# Shaping a minibinder against a Calx-beta domain-containing protein

The target was a Calx-beta domain-containing protein, possibly a single domain of it. Its site combined a largely hydrophobic N-terminal helix with strands and loops bearing both nonpolar and charged side chains.

Target sequence: MIPQQLIDALKKVFAFSDDKLKVTNPDLSLSSNGNLKVVSIPEKSTEQVFTSKSIAANSSADFTVSNEYSAVIVTVKASYDASATAGVRVRWLYSPDNSNFDSVEDAESAGNYEDLTFSAGETRQRTVLIPIFKKYTKVQIVNLDGSASVTVDVWKTLLR

Starting binder, 64 residues in three helices: MSEEEKKEAFRLLREIIKLFNDGGDVDEEELESLLEQLSDLVRNSSNPEEILEIIIEVFEALIN

The two are predicted to dock like this:
Amino acid sequence: MIPQQLIDALKKVFAFSDDKLKVTNPDLSLSSNGNLKVVSIPEKSTEQVFTSKSIAANSSADFTVSNEYSAVIVTVKASYDASATAGVRVRWLYSPDNSNFDSVEDAESAGNYEDLTFSAGETRQRTVLIPIFKKYTKVQIVNLDGSASVTVDVWKTLLR
Amino acid sequence: MSEEEKKEAFRLLREIIKLFNDGGDVDEEELESLLEQLSDLVRNSSNPEEILEIIIEVFEALIN
């Protein structure tokens, strides 16, 4: 019942995979059986956290989000030099107090990262969903290349 | 919604987003499989409305 309605809505959602989602009225295109509701989705809070930020080889840039939100969607637009041989990793570290964060090793062994599609000499834009399970989450934009820098524009969209 | 249910919902949603990050044709069998798993999670949840709200918010944010 709810599962079939969800499947139908999600299949309709991905019919417009150009980052444009058509959600007709109601917010879900679900067949009604008492579980159909008008879901009022609040205005998203989107902020650009990095503008044309250069990240050196083997380096990262980061920002932190509090657990006032359930998740953060991070969009990274990355421009690679034609000589680049590796791309960008989005990695996140949890902390209970904004001082004691997961180590990189622990975060990566827990699968708290996403490697973005890499194309040397091109500009690519990718989106990563990050759940906020602890009081603080540090999001790292990591340049995996050993020699080339990468220029990034990064936006965050906070979900309640 | 339990911590375990929330964790699984986000895992599935992340896998779905990953299918679209490459910009090419989406593997429809993989997509259908992931959506079916999401459906099972919602159906078996103690609070299906909360999970559904998260799912809707994620997909709505993806379209901007």

All structures and effects here came from a structural model, so they are plausible predictions that no experiment has checked.

## The binder's helical surfaces

The starting design, which had no reliable binding pose, served as the first running best. A mutant with K7E, I16M and S39M underperformed it in silico. Reversing a charge on helix 1 and adding two methionines left the pose uncertain, so no contacts explained the drop.

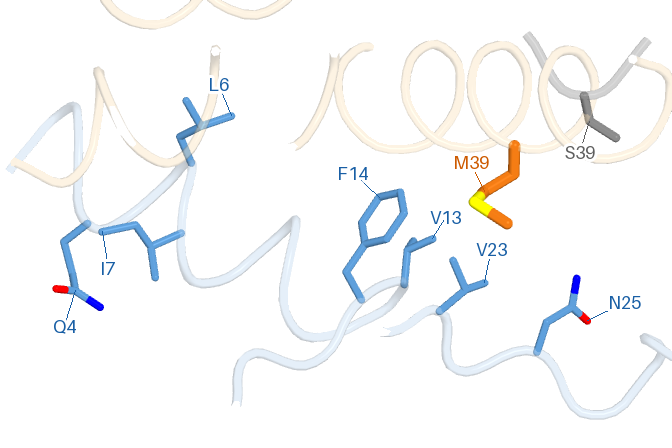
S39M is shown with target Val13 and Phe14, with the old side chain gray, the new one orange and target residues blue. Only one of the repeated predictions is pictured each time, with dashes for its possible hydrogen bonds; the text counts only contacts that most of the models share.

F20T, R43M and L62Y together were expected to reduce affinity. With one swap in each helix, the binder still could not be placed reliably.

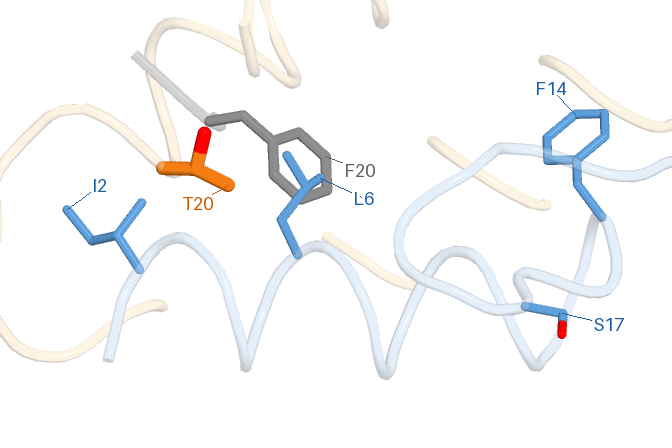
F20T is shown with target Ile2, Leu6 and Phe14.

K18Y, V42Y and E57M left predicted affinity about the same. Two tyrosines and a methionine offered more nonpolar surface but yielded no defined interface, and the swaps were dropped.

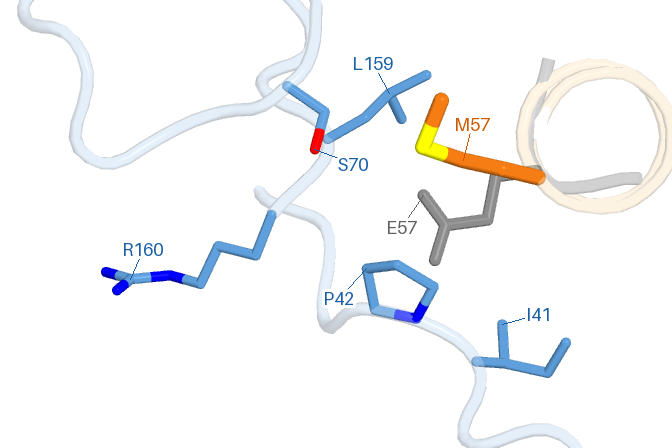
E57M is shown with target Ile41, Leu159 and Arg160.

The mutant carrying L31W, R43F and L62R underperformed in silico. Aromatics on helix 2 and a charge on helix 3 left the pose unresolved, and the start remained the running best.

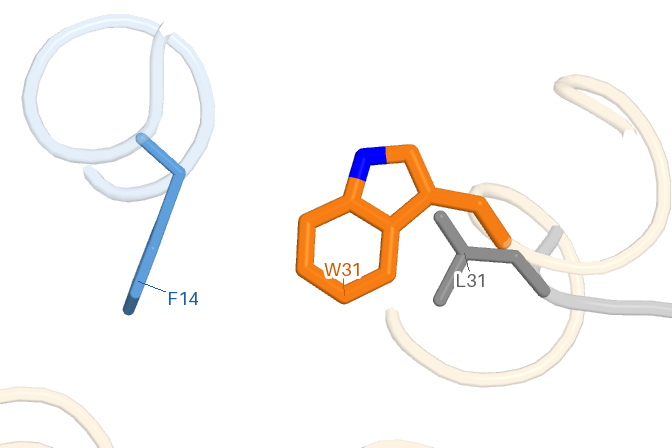
L31W is shown with target Phe14.

## Helices 1 and 3 and the target's strands

I17T and K18R were expected to enhance affinity, and this mutant became the running best. A credible pose appeared, with binder Thr17 against target Thr127 and binder Arg18 in a salt bridge with target Glu114. Threonine plausibly suited a partly polar strand surface, while arginine's broad guanidinium group pairs well with a carboxylate. Neither swap was tested alone.

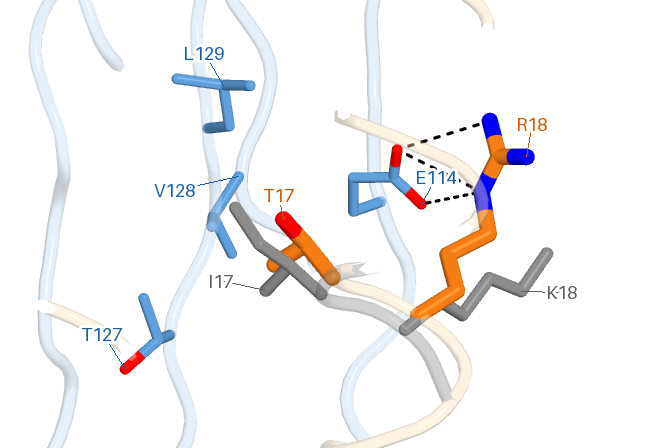
I17T and K18R are shown with target Glu114, Thr127, Val128 and Leu129.

Pairing E28Q with I56F underperformed in silico. Binder residue 28 lost its light touch on target Gln5, and residue 56 moved from target Leu28 and Val39 to Leu36 and Val38. The pose shifted, parting binder Leu35 and Ser39 from target Phe14, and binder Glu60 from target Ile41. The cost may have come from this rearrangement more than from either side chain itself.

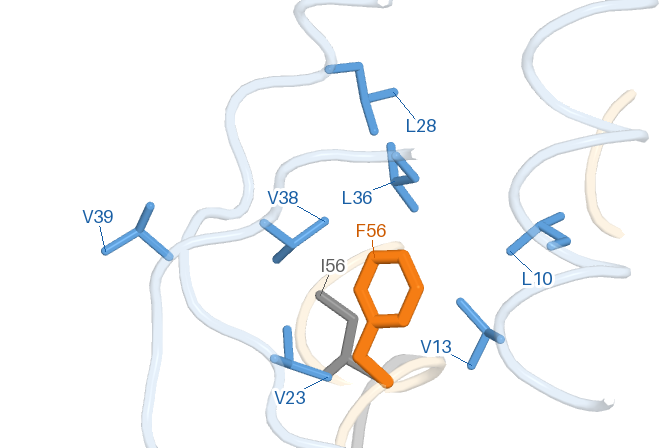
I56F is shown with target Leu28, Leu36, Val38 and Val39.

R18I with R43K was expected to reduce affinity sharply, and the pose became uncertain again. Binder Arg43 had made no lasting contact, whereas isoleucine at 18 could not pair with target Glu114, making the lost salt bridge the likelier cause.

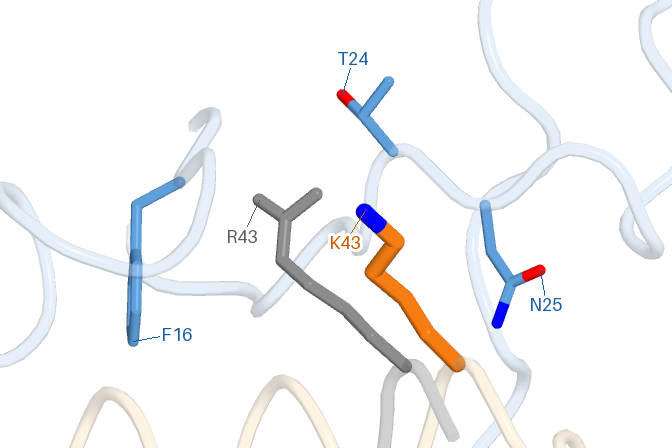
R43K is shown with target Phe16, Thr24 and Asn25.

The mutant with K6R, E53R and I56F far outperformed the running best in silico and replaced it. Binder Arg6 kept the lysine's contacts with target Phe133 and the Ile132 backbone, and added a hydrogen bond to the Ser70 backbone. Binder residue 53 left target Val39 to hydrogen-bond with the backbone of target Arg160. Arginine's several donors suit such exposed carbonyls.

Binder Phe56 lay against target Leu28, and binder Glu57 gained a salt bridge to target Lys44, although binder Leu35 lost target Phe14. I56F had now appeared in both a loss and a gain, so the accompanying swaps evidently mattered.

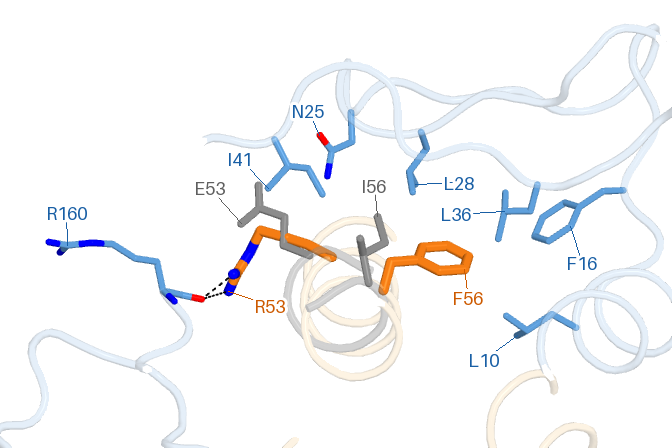
I56F and E53R are shown with target Leu28, Leu36 and Arg160.

## The target's N-terminal helix and the surrounding patches

F20M, E28Q and S39K were expected to enhance affinity and were carried forward. Where binder Phe20 had met only target Leu6, the flexible methionine also reached Met1 and Pro3. Binder Ser39 had grazed target Val13, but the longer lysine lay along Val13 and Phe14 and hydrogen-bonded to the Val13 backbone. Binder Gln28 only brushed target Gln5 and Ala9.

Binder Leu31, Leu35 and Glu57 also gained packing against target Leu6, Phe14 and Ile41, respectively. Fuller coverage of the target's helix probably helped.

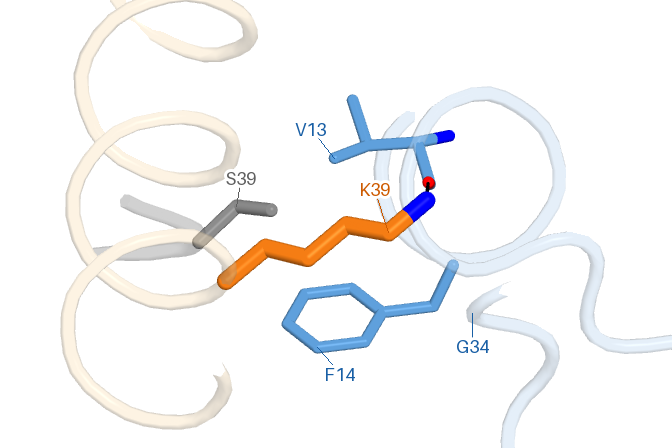
S39K is shown with target Val13, Phe14 and Gly34.

Combining R6N, K7M and E49M underperformed in silico. The short Asn6 lost both of the arginine's hydrogen bonds to the target backbone and scarcely reached target Phe133, which binder residue 7 still contacted. Binder Met49 and Leu52 gained packing along target Leu28 to Leu30, while binder Glu57 left target Ile41. The new packing apparently did not repay the losses.

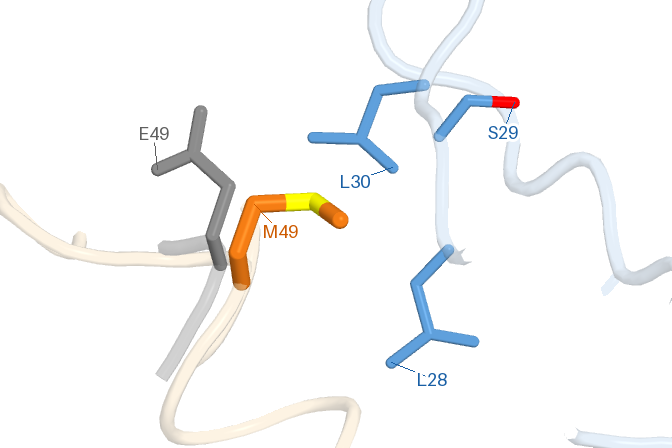
E49M is shown with target Leu28, Ser29 and Leu30.

A large reduction in affinity was expected from R14D, M20F and K39V, which left no dependable pose. Binder Arg14 had rested on target Trp92 and Leu129, hydrogen-bonded to the Gly111 and Tyr113 backbones, and paired with Glu114. A short, negative aspartate could hardly do the same and might repel that glutamate. The other two swaps removed side chains that had covered the target's helix, so the blame could not be separated.

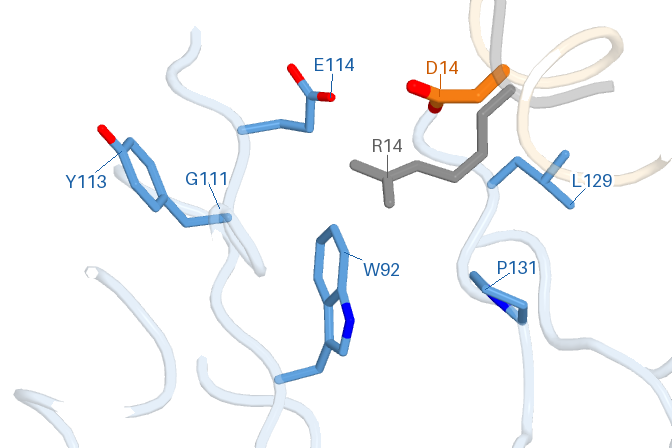
R14D is shown with target Trp92, Gly111, Tyr113, Glu114 and Leu129.

The mutant bearing K7R, E36R, E57A and F59L outperformed the running best in silico and took its place. Binder residues 7 and 36 kept their respective target partners, Phe133 and Val13. Binder Ala57 gave up target Ile41 and the Lys44 salt bridge for a faint touch on Leu159, and binder Leu59 kept target Leu10 but lost Leu6.

Meanwhile, binder Phe56 gained target Phe14 and Val38, and binder Glu49 met target Thr24. Smaller side chains may have let helix 3 settle differently, though no swap was isolated.

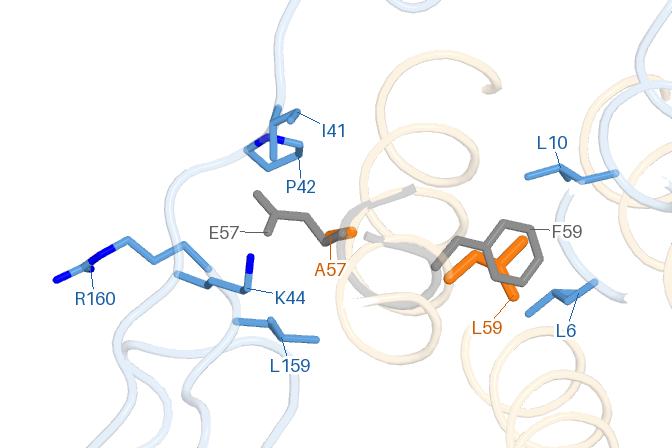
E57A and F59L are shown with target Leu6, Leu10, Ile41, Lys44 and Leu159.

R7V, F10M, E49D and I63V together underperformed by a wide margin in silico. Binder Val7 still met target Phe133. At binder position 10, methionine kept target Ala71, Pro131 and Phe133 but traded Leu129 for Ser70. Binder Asp49 added a hydrogen bond to target Thr24, and binder Val63 added target Pro3 to Leu6 and Ile7.

With further packing gained elsewhere, the contacts did not explain so large a drop. Perhaps the phenylalanine ring had filled its hydrophobic patch more snugly.

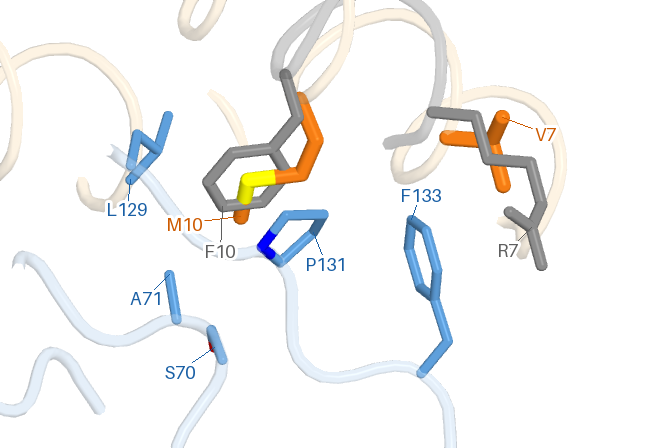
F10M and R7V are shown with target Ala71, Leu129, Pro131 and Phe133.

## The binder's first loop and the interface rim

N21R, L31Q and R36H were expected to reduce affinity greatly, and the binder could no longer be placed with confidence. Binder Asn21 had fitted against target Arg126 and hydrogen-bonded to the Thr127 backbone, so arginine there risked crowding and charge repulsion. Binder Leu31 had nestled among target Met1, Gln5, Leu6 and Ala9, a spot probably ill suited to polar glutamine. Binder Arg36 had leaned on target Val13, so any of the three swaps could have contributed.

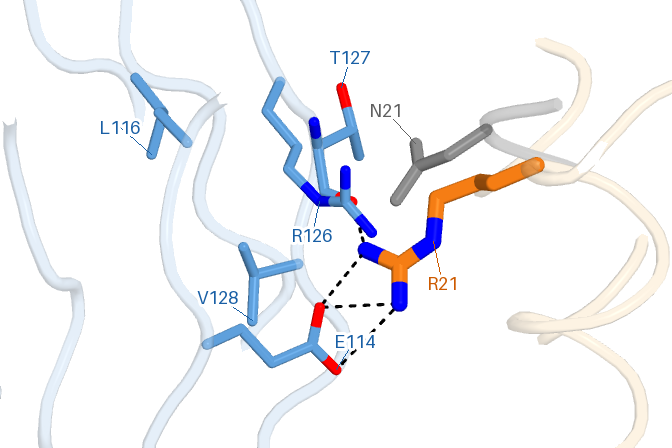
N21R is shown with target Arg126, Thr127 and Val128.

The mutant with V26Q, E49A, R53F and F56L roughly matched the running best in silico and was not kept. Binder residue 26 lost target Met1 and Gln5, residue 49 moved from target Thr24 to Val23, and residue 53 lost its hydrogen bond to target Arg160. Binder Leu56 met target Leu28 in place of Leu10, Phe14, Leu36 and Val38. New contacts, including a salt bridge from binder Asp22 to target Arg126, may have compensated.

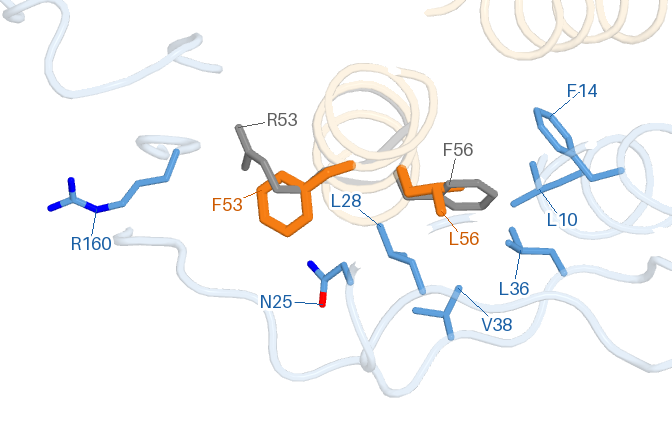
F56L and R53F are shown with target Leu10, Phe14, Leu28 and Arg160.

Little change in affinity was expected from G23P, E29D and I54L, and the running best stood. Binder residue 23 skimmed target Arg126 instead of Met1, residue 29 still had no stable partner, and residue 54 stayed just within reach of target Ser70. These peripheral positions seemed tolerant, even though binder Arg53 lost its hydrogen bond to target Arg160.

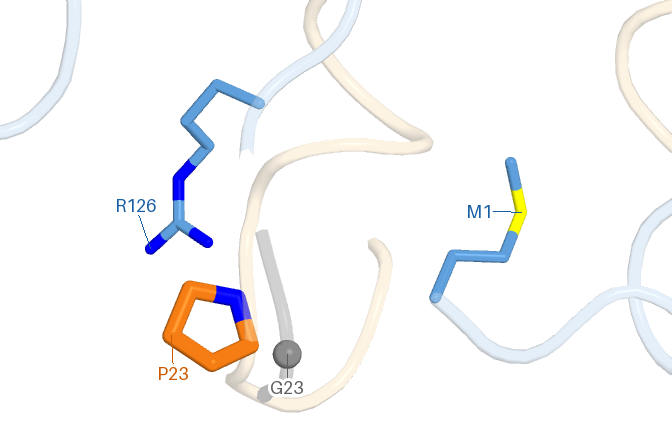
G23P is shown with target Met1 and Arg126.

## The whole interface

The best design overall carried K6R, K7R, I17T, K18R, F20M, E28Q, E36R, S39K, E53R, I56F, E57A and F59L. It far outperformed the start in silico and had a confidently predicted interface.

Final sequence: MSEEERREAFRLLREITRLMNDGGDVDQEELESLLRQLKDLVRNSSNPEEILRIIFAVLEALIN

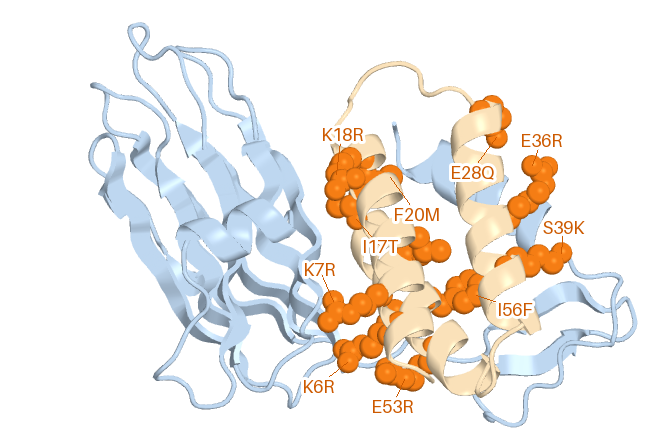
The final complex is shown with the target pale blue, the binder pale orange and side chains that differ from the start as orange spheres.

On binder helix 1, the predictions favored arginines at 14 and 18 facing target Glu114, and another at 6 donating hydrogen bonds to the target backbone. They also favored binder Phe10 on the patch around target Pro131, and the compact, polar Thr17 and Asn21 beside target Thr127.

Around the target's N-terminal helix, they favored nonpolar packing from binder Met20, Leu31, Leu35, Leu59 and Ile63, with a long hydrogen-bond donor such as lysine at 39. Binder position 56 accommodated more than one hydrophobic residue, and the polar contacts at 53 and 57 appeared dispensable.

The swaps to avoid, each judged only in combination with others, were those that replaced the binder's arginines at 6, 14 or 18, removed the ring at 10, put a bulky positive residue at 21, or made 31 polar.